# Side-chain changes in a minibinder against a viral ankyrin repeat protein

A tryptophan lay at the heart of the site, on a largely helical surface that also offered phenylalanine, tyrosine and leucine side chains, with lysines along its edge. The target was an ankyrin repeat protein from Megamimivirinae, or possibly one domain of it, and the binder was a 72-residue helical miniprotein.

Target sequence: MNYSETFFDQVSIKGNVKLLKCWLDSGLELKYTNIAFEFAESPEVLQWWLDSGLKIIYEDLDEYLHNEDIDMLNVWSKSGLPLIFSKNTSPIQSEEIIQWCIKNKVSKKVYMKKK

Starting binder sequence: SEEEFIRELRELEERAKKAKTPEEIKAVFDALEDVLKAHGRLDDAMLELLRELAAEGDPGAIIALTRAFINR

Structure prediction before any mutation:
């Protein structure tokens, strides 16, 4: 990865939304990858991206499911963007996360334990 | 000139790649401010951005900024 593509991914991971805002307000193009969204520091950071009007890029939301990050998962479900999870996600132990998956019609293959 | 501006930005990019200490990183940001001022690119919004980038302390910010100007 070159430095320009990964810098804003790291800013998102670190949670520095003021920097993101200052950059965008300066009229400069933000260059980022799926990492900025799949590993955003907090619900506030993700909400900033959602409100920004910039293109949201992601392959799956496995990181948030694995970390049992209900607050982040709720931001995603409220966004209206597709809830995409990998078939090879680790088994989910948290009943709260399982119920979230049921409520949001996530495939049983994602959260159901293998025998 | 635009050519001179881009040349100076590319030189700062190379310095940023080699900067290791906080002092070296600060020096590159100070030089960047001077280059932007000298070429009429340092308005209030850009100055605020530079302050935030310098506080972040990551020389990758200079690389991102030079790329943004080159590809504008």
């Amino acid at each position: 990865m070159n430095y320009s593509e990964t810098f804003f991914d790291q800013v998102s991971i670190k949670g520095n939304v003021k920097l993101l805002k200052c950059w965008l307000d300066s009229g400069l193009e933000l260059k980022y990858t799926n990492i900025a969204f799949e590993f955003a520091e907090s619900p506030e950071v993700l909400q900033w991206w959602l409100d920004s009007g910039l293109k949201i890029i992601y392959e799956d939301l496995d990181e948030y499911l694995h970390n049992e990050d209900i607050d982040m998962l709720n931001v995603w479900s409220k966004s209206g963007l597709p809830l995409i999870f990998s078939k090879n996600t680790s088994p989910i132990q948290s009943e709260e996360i399982i119920q979230w998956c049921i409520k949001n019609k996530v495939s049983k293959k994602v959260y159901m334990k293998k025998k | 000139s635009e050519e001179e501006f881009i040349r100076e930005l590319r030189e700062l990019e190379e310095r940023a790649k080699k900067a290791k200490t906080p002092e070296e990183i600060k020096a590159v940001f100070d030089a960047l401010e001077d280059v932007l001022k000298a070429h009429g690119r340092l308005d209030d919004a850009m100055l605020e951005l530079l302050r935030e980038l310098a506080a972040e302390g990551d020389p990758g910010a200079i690389i991102a900024l030079t790329r943004a100007f080159i590809n504008r």

All structures and outcomes were computed rather than measured, with each change judged by how the modelled interface responded.

The starting binder engaged the target through helices 3 and 4. Its Leu49, Leu53 and Leu65 met the target's Trp23, while its Leu53, Ala61 and Ala64 lay against the target's Phe7. Each candidate was made from the incumbent, the best design up to that point, and compared with it.

## 1. K17R/A64G

The binder's Lys17, in helix 1, had no steady target contact, and its Ala64, in helix 4, packed against the target's Phe7. The candidate underperformed the starting design in silico.

Arg17 likewise made no lasting contact. Gly64 only grazed the target's Tyr3 and Trp23, and the binder's Arg67 lost its packing on target Ser4. Glycine may have left a gap and loosened the helix, although the two changes were not separated.

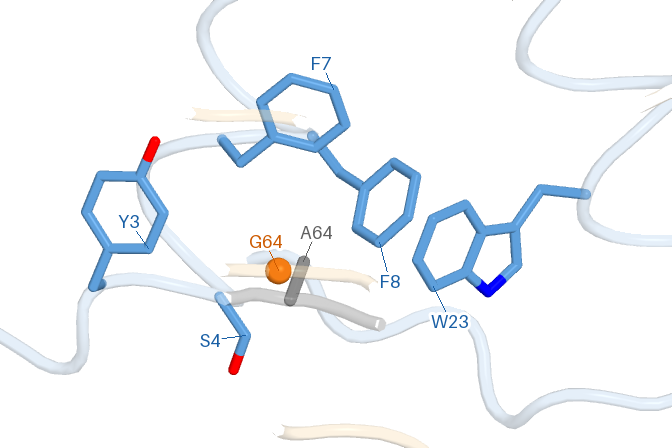
A64G near the target's Tyr3, Phe7 and Trp23, with the old side chain in gray, the new one in orange and target residues in blue. These views use one predicted model apiece and draw its polar contacts as dashes; the text counts only contacts that most of the models share.

## 2. E48I/L53V

Both changes fell in binder helix 3, where Glu48 rested on the target's Cys22 and Leu53 reached the target's Phe7, Leu19 and Trp23. The result was a far poorer predicted binder.

No reliable pose emerged. Valine is shorter than leucine and may not have spanned this hydrophobic patch, and both new residues branch close to the backbone, which suits a helix less well.

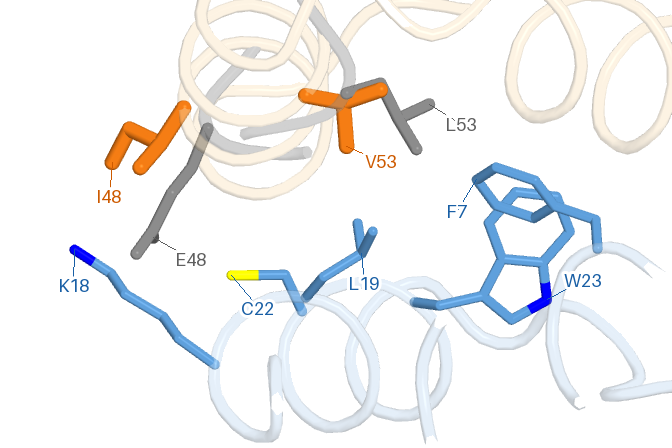
E48I/L53V overlaid on the incumbent's pose, with the target's Phe7, Leu19, Cys22 and Trp23.

## 3. M46F/A64V/L65I

The binder's Met46, in helix 3, touched the target's Leu28, while Ala64 and Leu65, in helix 4, touched the target's Phe7 and Trp23, respectively. In silico, this candidate underperformed by a wide margin.

It could not be placed on the target with confidence. All three positions stayed hydrophobic, which suggested a problem of shape, though no single change could be blamed.

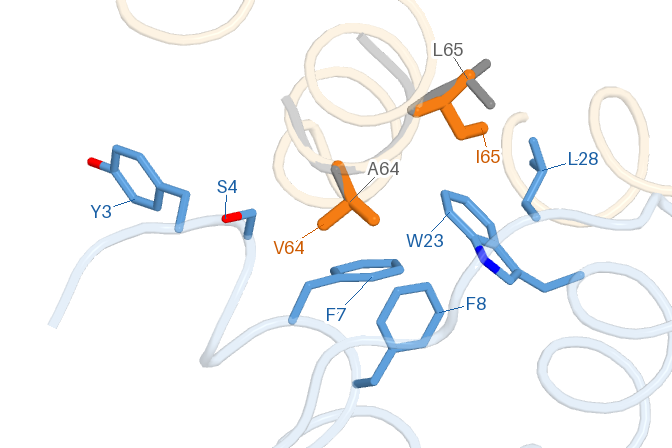
A64V/L65I laid onto the incumbent's pose, with the target's Phe7, Trp23 and Leu28.

## 4. L49Y/A64V

In the incumbent, Leu49 of helix 3 sat against the target's Cys22 and Trp23, and Ala64 against the target's Phe7. Changing both gave a much poorer predicted binder.

The binding geometry became uncertain. Each change added bulk beside a large target ring, where there may have been little room to spare.

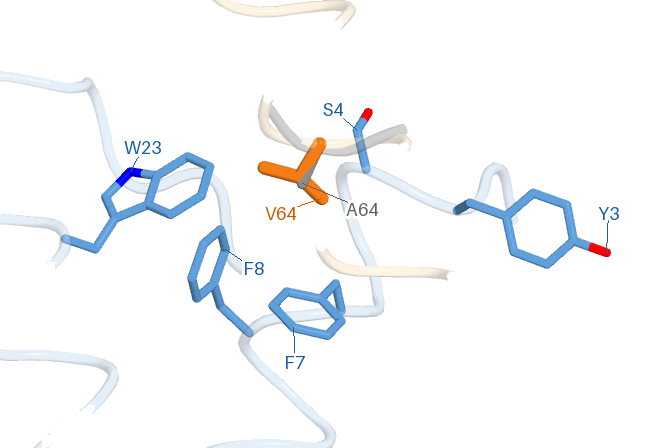
A64V superposed on the incumbent's pose, near the target's Phe7 and Trp23.

## 5. M46F/L65F

Phenylalanines replaced the binder's Met46, which contacted target Leu28, and Leu65, which contacted target Trp23. The candidate heavily underperformed the incumbent in silico.

No dependable complex was modelled. Aromatic rings can pack well against tryptophan and leucine, but they are flat and rigid, and may have fitted less readily than the aliphatic chains they replaced.

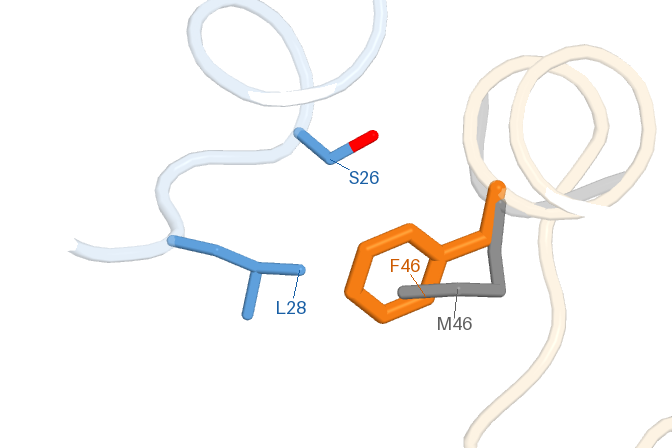
M46F overlaid on the incumbent's pose, beside the target's Ser26 and Leu28.

## 6. L53F/L65V/A68Y

The binder's Leu53 contacted the target's Phe7, Leu19 and Trp23, and its Leu65 also met that tryptophan. Ala68, further along helix 4, only brushed the target's Trp23 and Leu28. This combination was a poorer predicted binder.

Its placement was too uncertain to assign contacts. Enlarging two side chains and shortening a third plausibly spoiled the fit around the tryptophan.

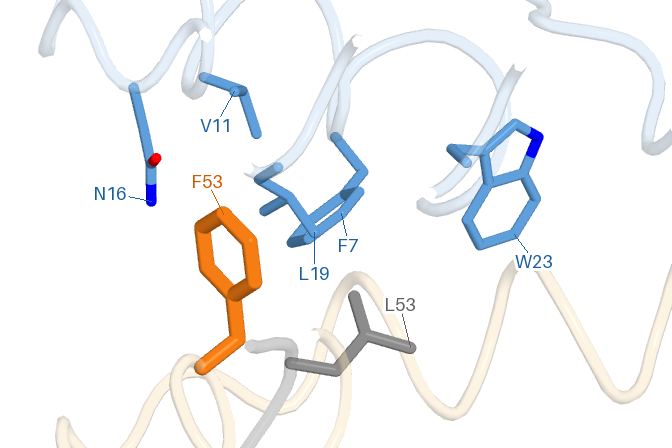
L53F laid onto the incumbent's pose, among the target's Phe7, Val11, Leu19 and Trp23.

## 7. L49V/A64F

This candidate shortened the binder's Leu49, which lay on target Cys22 and Trp23, and enlarged its Ala64, which lay on target Phe7. It underperformed severely in silico.

The prediction settled on no trustworthy pose. Valine may have left a hollow under helix 3, or phenylalanine may have propped helix 4 away from the target.

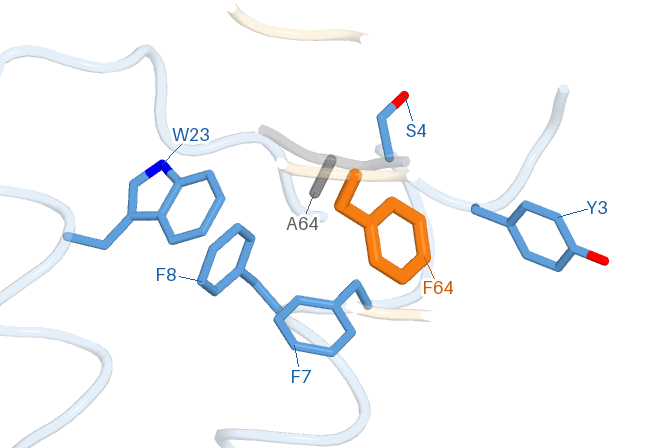
A64F with the target's Tyr3, Ser4, Phe7, Phe8 and Trp23.

## 8. L49Y/L65W

The binder's Leu49 and Leu65 both packed against the target's Trp23, with Leu49 also reaching target Cys22. Aromatic residues at these positions made a far poorer predicted binder.

The pose was unresolved. Smaller, isomeric and larger replacements had now appeared at one or both positions, always in losing combinations, consistent with a preference for leucine's shape.

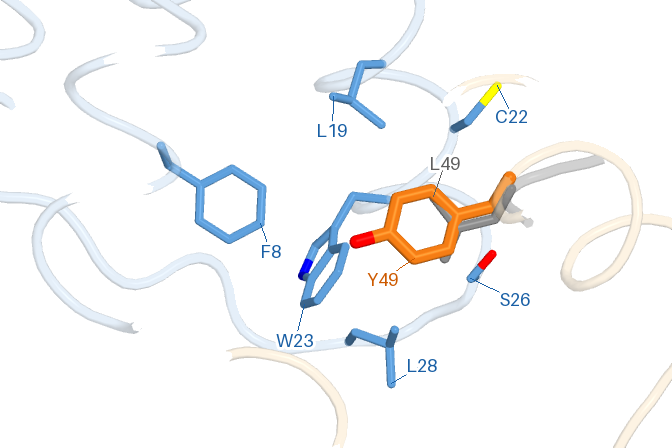
L49Y superposed on the incumbent's pose, near the target's Cys22, Trp23 and Leu28.

## 9. D58Y/R67Y

Asp58, in the loop between binder helices 3 and 4, lightly touched the target's Phe7, and Arg67 of helix 4 leaned on the target's Ser4. The double change underperformed badly in silico.

There was no confident pose from which to read a cause. Aspartate often stabilizes a turn leading into a helix, so its loss may have disturbed the binder itself.

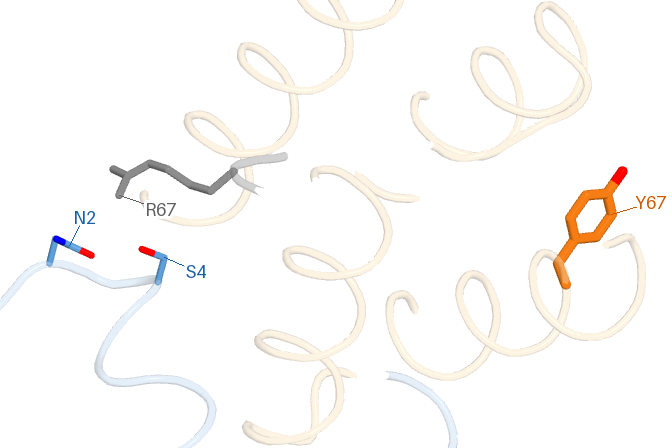
R67Y overlaid on the incumbent's pose, beside the target's Asn2 and Ser4.

## 10. A45V/E52A/A61G

In binder helix 3, Ala45 grazed the target's Ser26, and Glu52 packed against and formed a salt bridge with the target's Lys18. Ala61, in helix 4, rested on the target's Phe7. The candidate outperformed the incumbent in silico and replaced it, carrying all three changes forward.

Val45 now packed against target Ser26. Ala52 gave up the salt bridge and settled on target Leu19 and Cys22, while Gly61 only skimmed target Phe7. The binder's Arg67 lost its packing on target Ser4. Smaller residues at 52 and 61 may have let the helices seat more closely, but the gain belonged to the set as a whole.

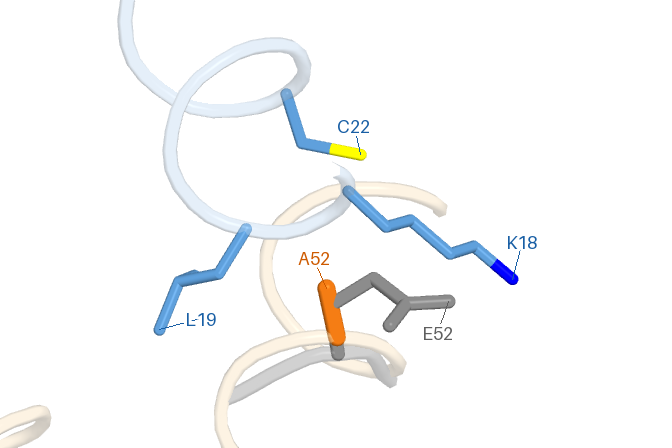
E52A with the target's Lys18, Leu19 and Cys22.

## 11. R67E

The binder's Arg67 now made only a glancing contact with the target's Ser4. Reversing its charge produced a better predicted binder, which became the incumbent.

Glu67 touched that serine just as lightly. The gain could be assigned to this one change, but the contacts did not explain it.

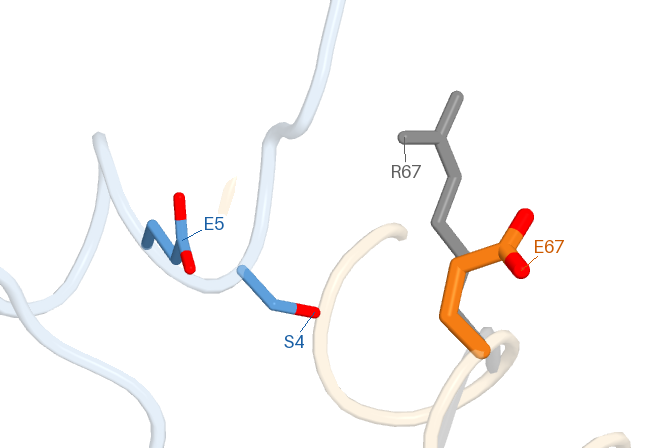
R67E near the target's Ser4 and Glu5.

## 12. A52M/A64I

The binder's Ala52 lay against the target's Leu19 and Cys22, and its Ala64 now met both Phe7 and Trp23 of the target. Enlarging the pair caused the candidate to underperform markedly in silico.

Both new residues kept those partners, with Met52 adding target Lys18 and Ile64 adding target Ser4, and the binder's Glu48 gained packing on target Cys22. However, binder Leu53 lost target Trp23, Asp58 lost target Phe7, and Glu56 lost its salt bridge to target Lys14. The larger side chains probably acted as wedges, making local contacts at their neighbors' expense.

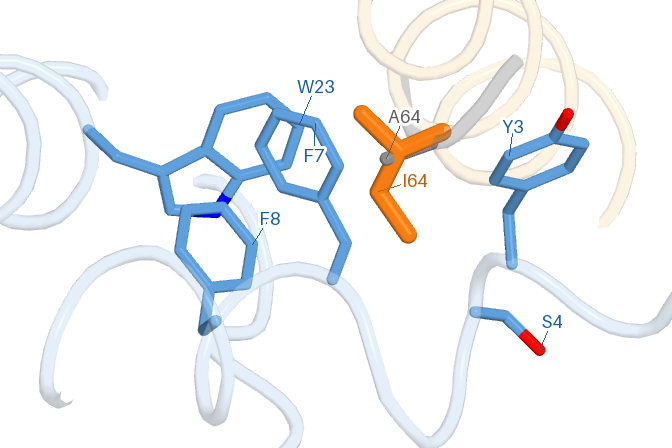
A64I among the target's Ser4, Phe7 and Trp23.

## 13. E48P/L53Y

The binder's Glu48 was only just in reach of target Cys22, whereas Leu53 remained packed among target Phe7, Leu19 and Trp23. The candidate was a much poorer predicted binder.

No credible pose was obtained. Proline breaks the backbone hydrogen bonding of a helix, and tyrosine would bring a bulky ring and a hydroxyl into a nonpolar patch. Either could have been responsible.

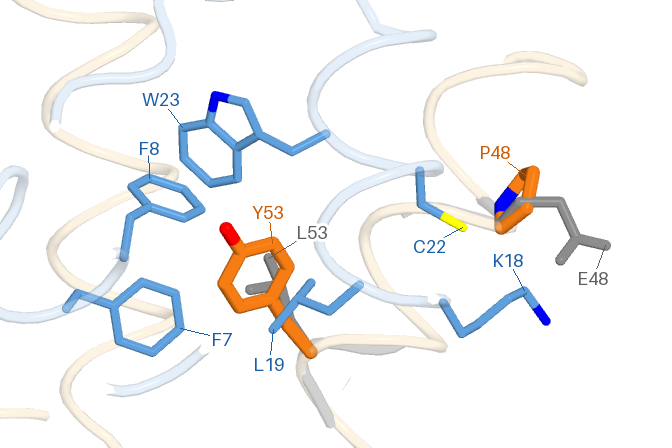
E48P/L53Y laid onto the incumbent's pose, with the target's Phe7, Leu19, Cys22 and Trp23.

## 14. E56H/G61F/L65W

Glu56, in binder helix 3, formed a salt bridge with the target's Lys14, hydrogen-bonded to its Asn16 and packed against its Leu19. The binder's Gly61 skimmed target Phe7 and Trp23, and Leu65 rested on that tryptophan. In silico, the triple change greatly underperformed the incumbent.

The binder shifted on the target. Phe61 packed against target Phe7 and Trp23, and Trp65 against target Trp23 and Leu28, but His56 held no steady contact. Binder Val45, Ala52 and Leu53 lost target Ser26, Cys22 and Trp23, respectively. The new rings on helix 4 appeared to pry helix 3 away just as its polar anchor was removed.

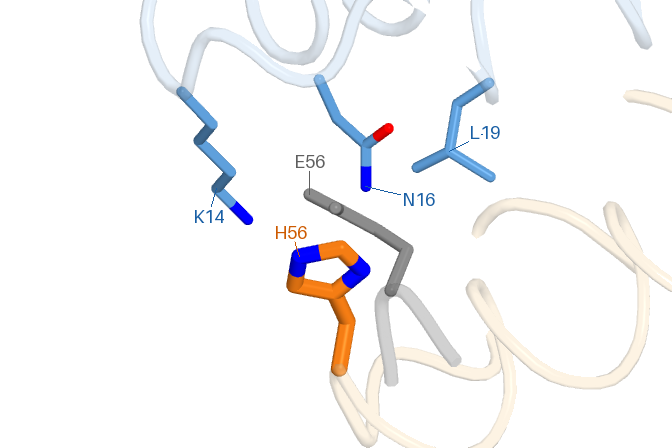
E56H with the target's Lys14, Asn16 and Leu19.

## 15. A55E/G60M

The binder's Ala55, in helix 3, had no lasting target contact, and Gly60, in helix 4, lay at the fringe of the target's Phe7. The candidate outperformed the incumbent in silico, and both changes were kept.

Glu55 formed a salt bridge with target Lys18, the former partner of Glu52, and Met60 spread across target Tyr3, Thr6 and Phe7. The binder's Glu56 also gained packing on target Phe7, and Ala64 on target Ser4. Both new side chains seemed to reach unused surface without displacing the core, although their contributions were not separated.

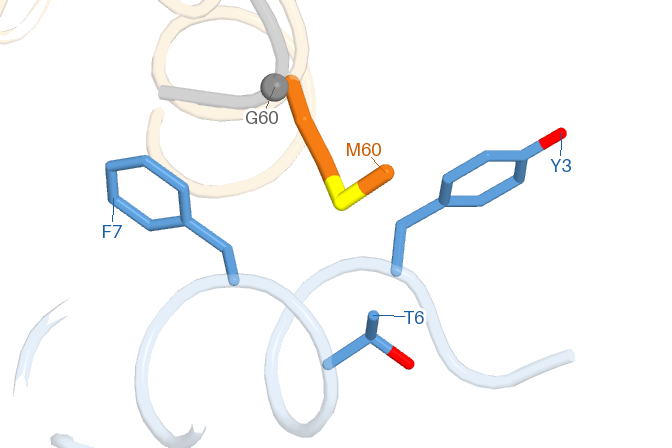
G60M against the target's Tyr3, Thr6 and Phe7.

## 16. E48S

Glu48, in binder helix 3, still made only marginal contact with the target's Cys22. With serine there, the candidate roughly matched the incumbent in silico and was not adopted.

Ser48 grazed the same cysteine. Neither the charge nor the length of glutamate appeared to matter much here, although this did not show that isoleucine or proline would be tolerated.

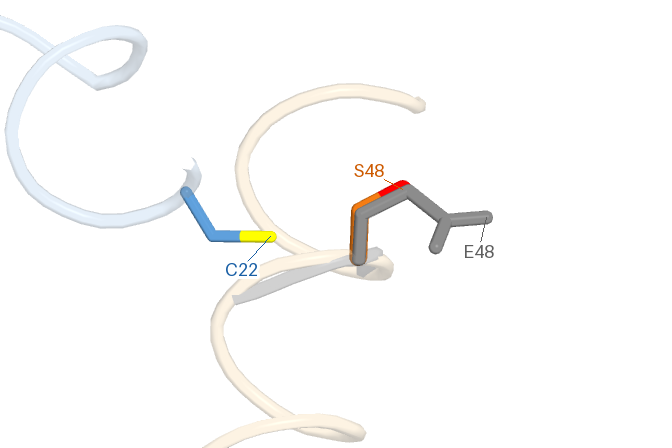
E48S beside the target's Cys22.

## 17. A54R/R72Q

The binder's Ala54, in helix 3, had no steady target contact, while its C-terminal Arg72 packed against the target's Leu28. The pair gave a better predicted binder and was retained.

Arg54 did not engage the target, and Gln72 touched target Leu28 only lightly. These contacts offered no explanation for the improvement.

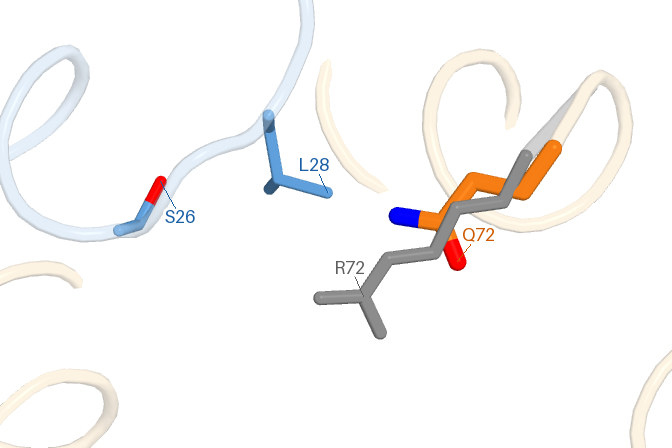
R72Q near the target's Ser26 and Leu28.

## The best design

Candidate 17 was the best overall and a far better predicted binder than the starting design, with a confidently modelled interface. It carried A45V/E52A/A54R/A55E/G60M/A61G/R67E/R72Q.

Final binder sequence: SEEEFIRELRELEERAKKAKTPEEIKAVFDALEDVLKAHGRLDDVMLELLRALREEGDPMGIIALTEAFINQ

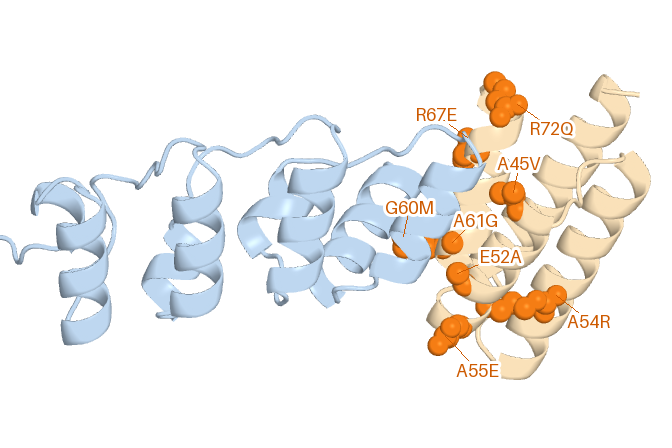
The final complex, with the target in pale blue, the binder in pale orange and side chains that differ from the start as orange spheres.

## What the predictions favored

The predictions favored a close aliphatic fit around the target's Phe7 and Trp23. In the final model, binder Leu49 covered target Cys22 and Trp23, Leu53 met target Phe7 and Leu19, and Leu65 lay on target Trp23. Small residues were preferred between them: Ala52 against target Leu19 and Cys22, Gly61, and Ala64 against target Ser4, Phe7 and Trp23. The binder's Ala68 completed the patch at target Trp23 and Leu28.

Added reach was favored at the margins. Binder Val45 met target Ser26, and the flexible Met60 covered target Tyr3, Thr6 and Phe7, with Ile63 and Lys17 also packing on that tyrosine and Asp58 on the phenylalanine. Acidic residues suited the lysine-bearing edge, where binder Glu55 paired with target Lys18 and Glu56 engaged target Lys14 and Asn16. Glutamate was also preferred to arginine at binder position 67, for reasons that remained unclear.

The predictions disfavored candidates that replaced the core leucines, put aromatic rings into the core, enlarged Ala52 or Gly61, or moved Ala64 to either a larger or a smaller residue. Because these changes were always made in combination, the pattern was firmer than the verdict on any one of them. Extra contacts were best sought at the rim, where they left the central packing in place.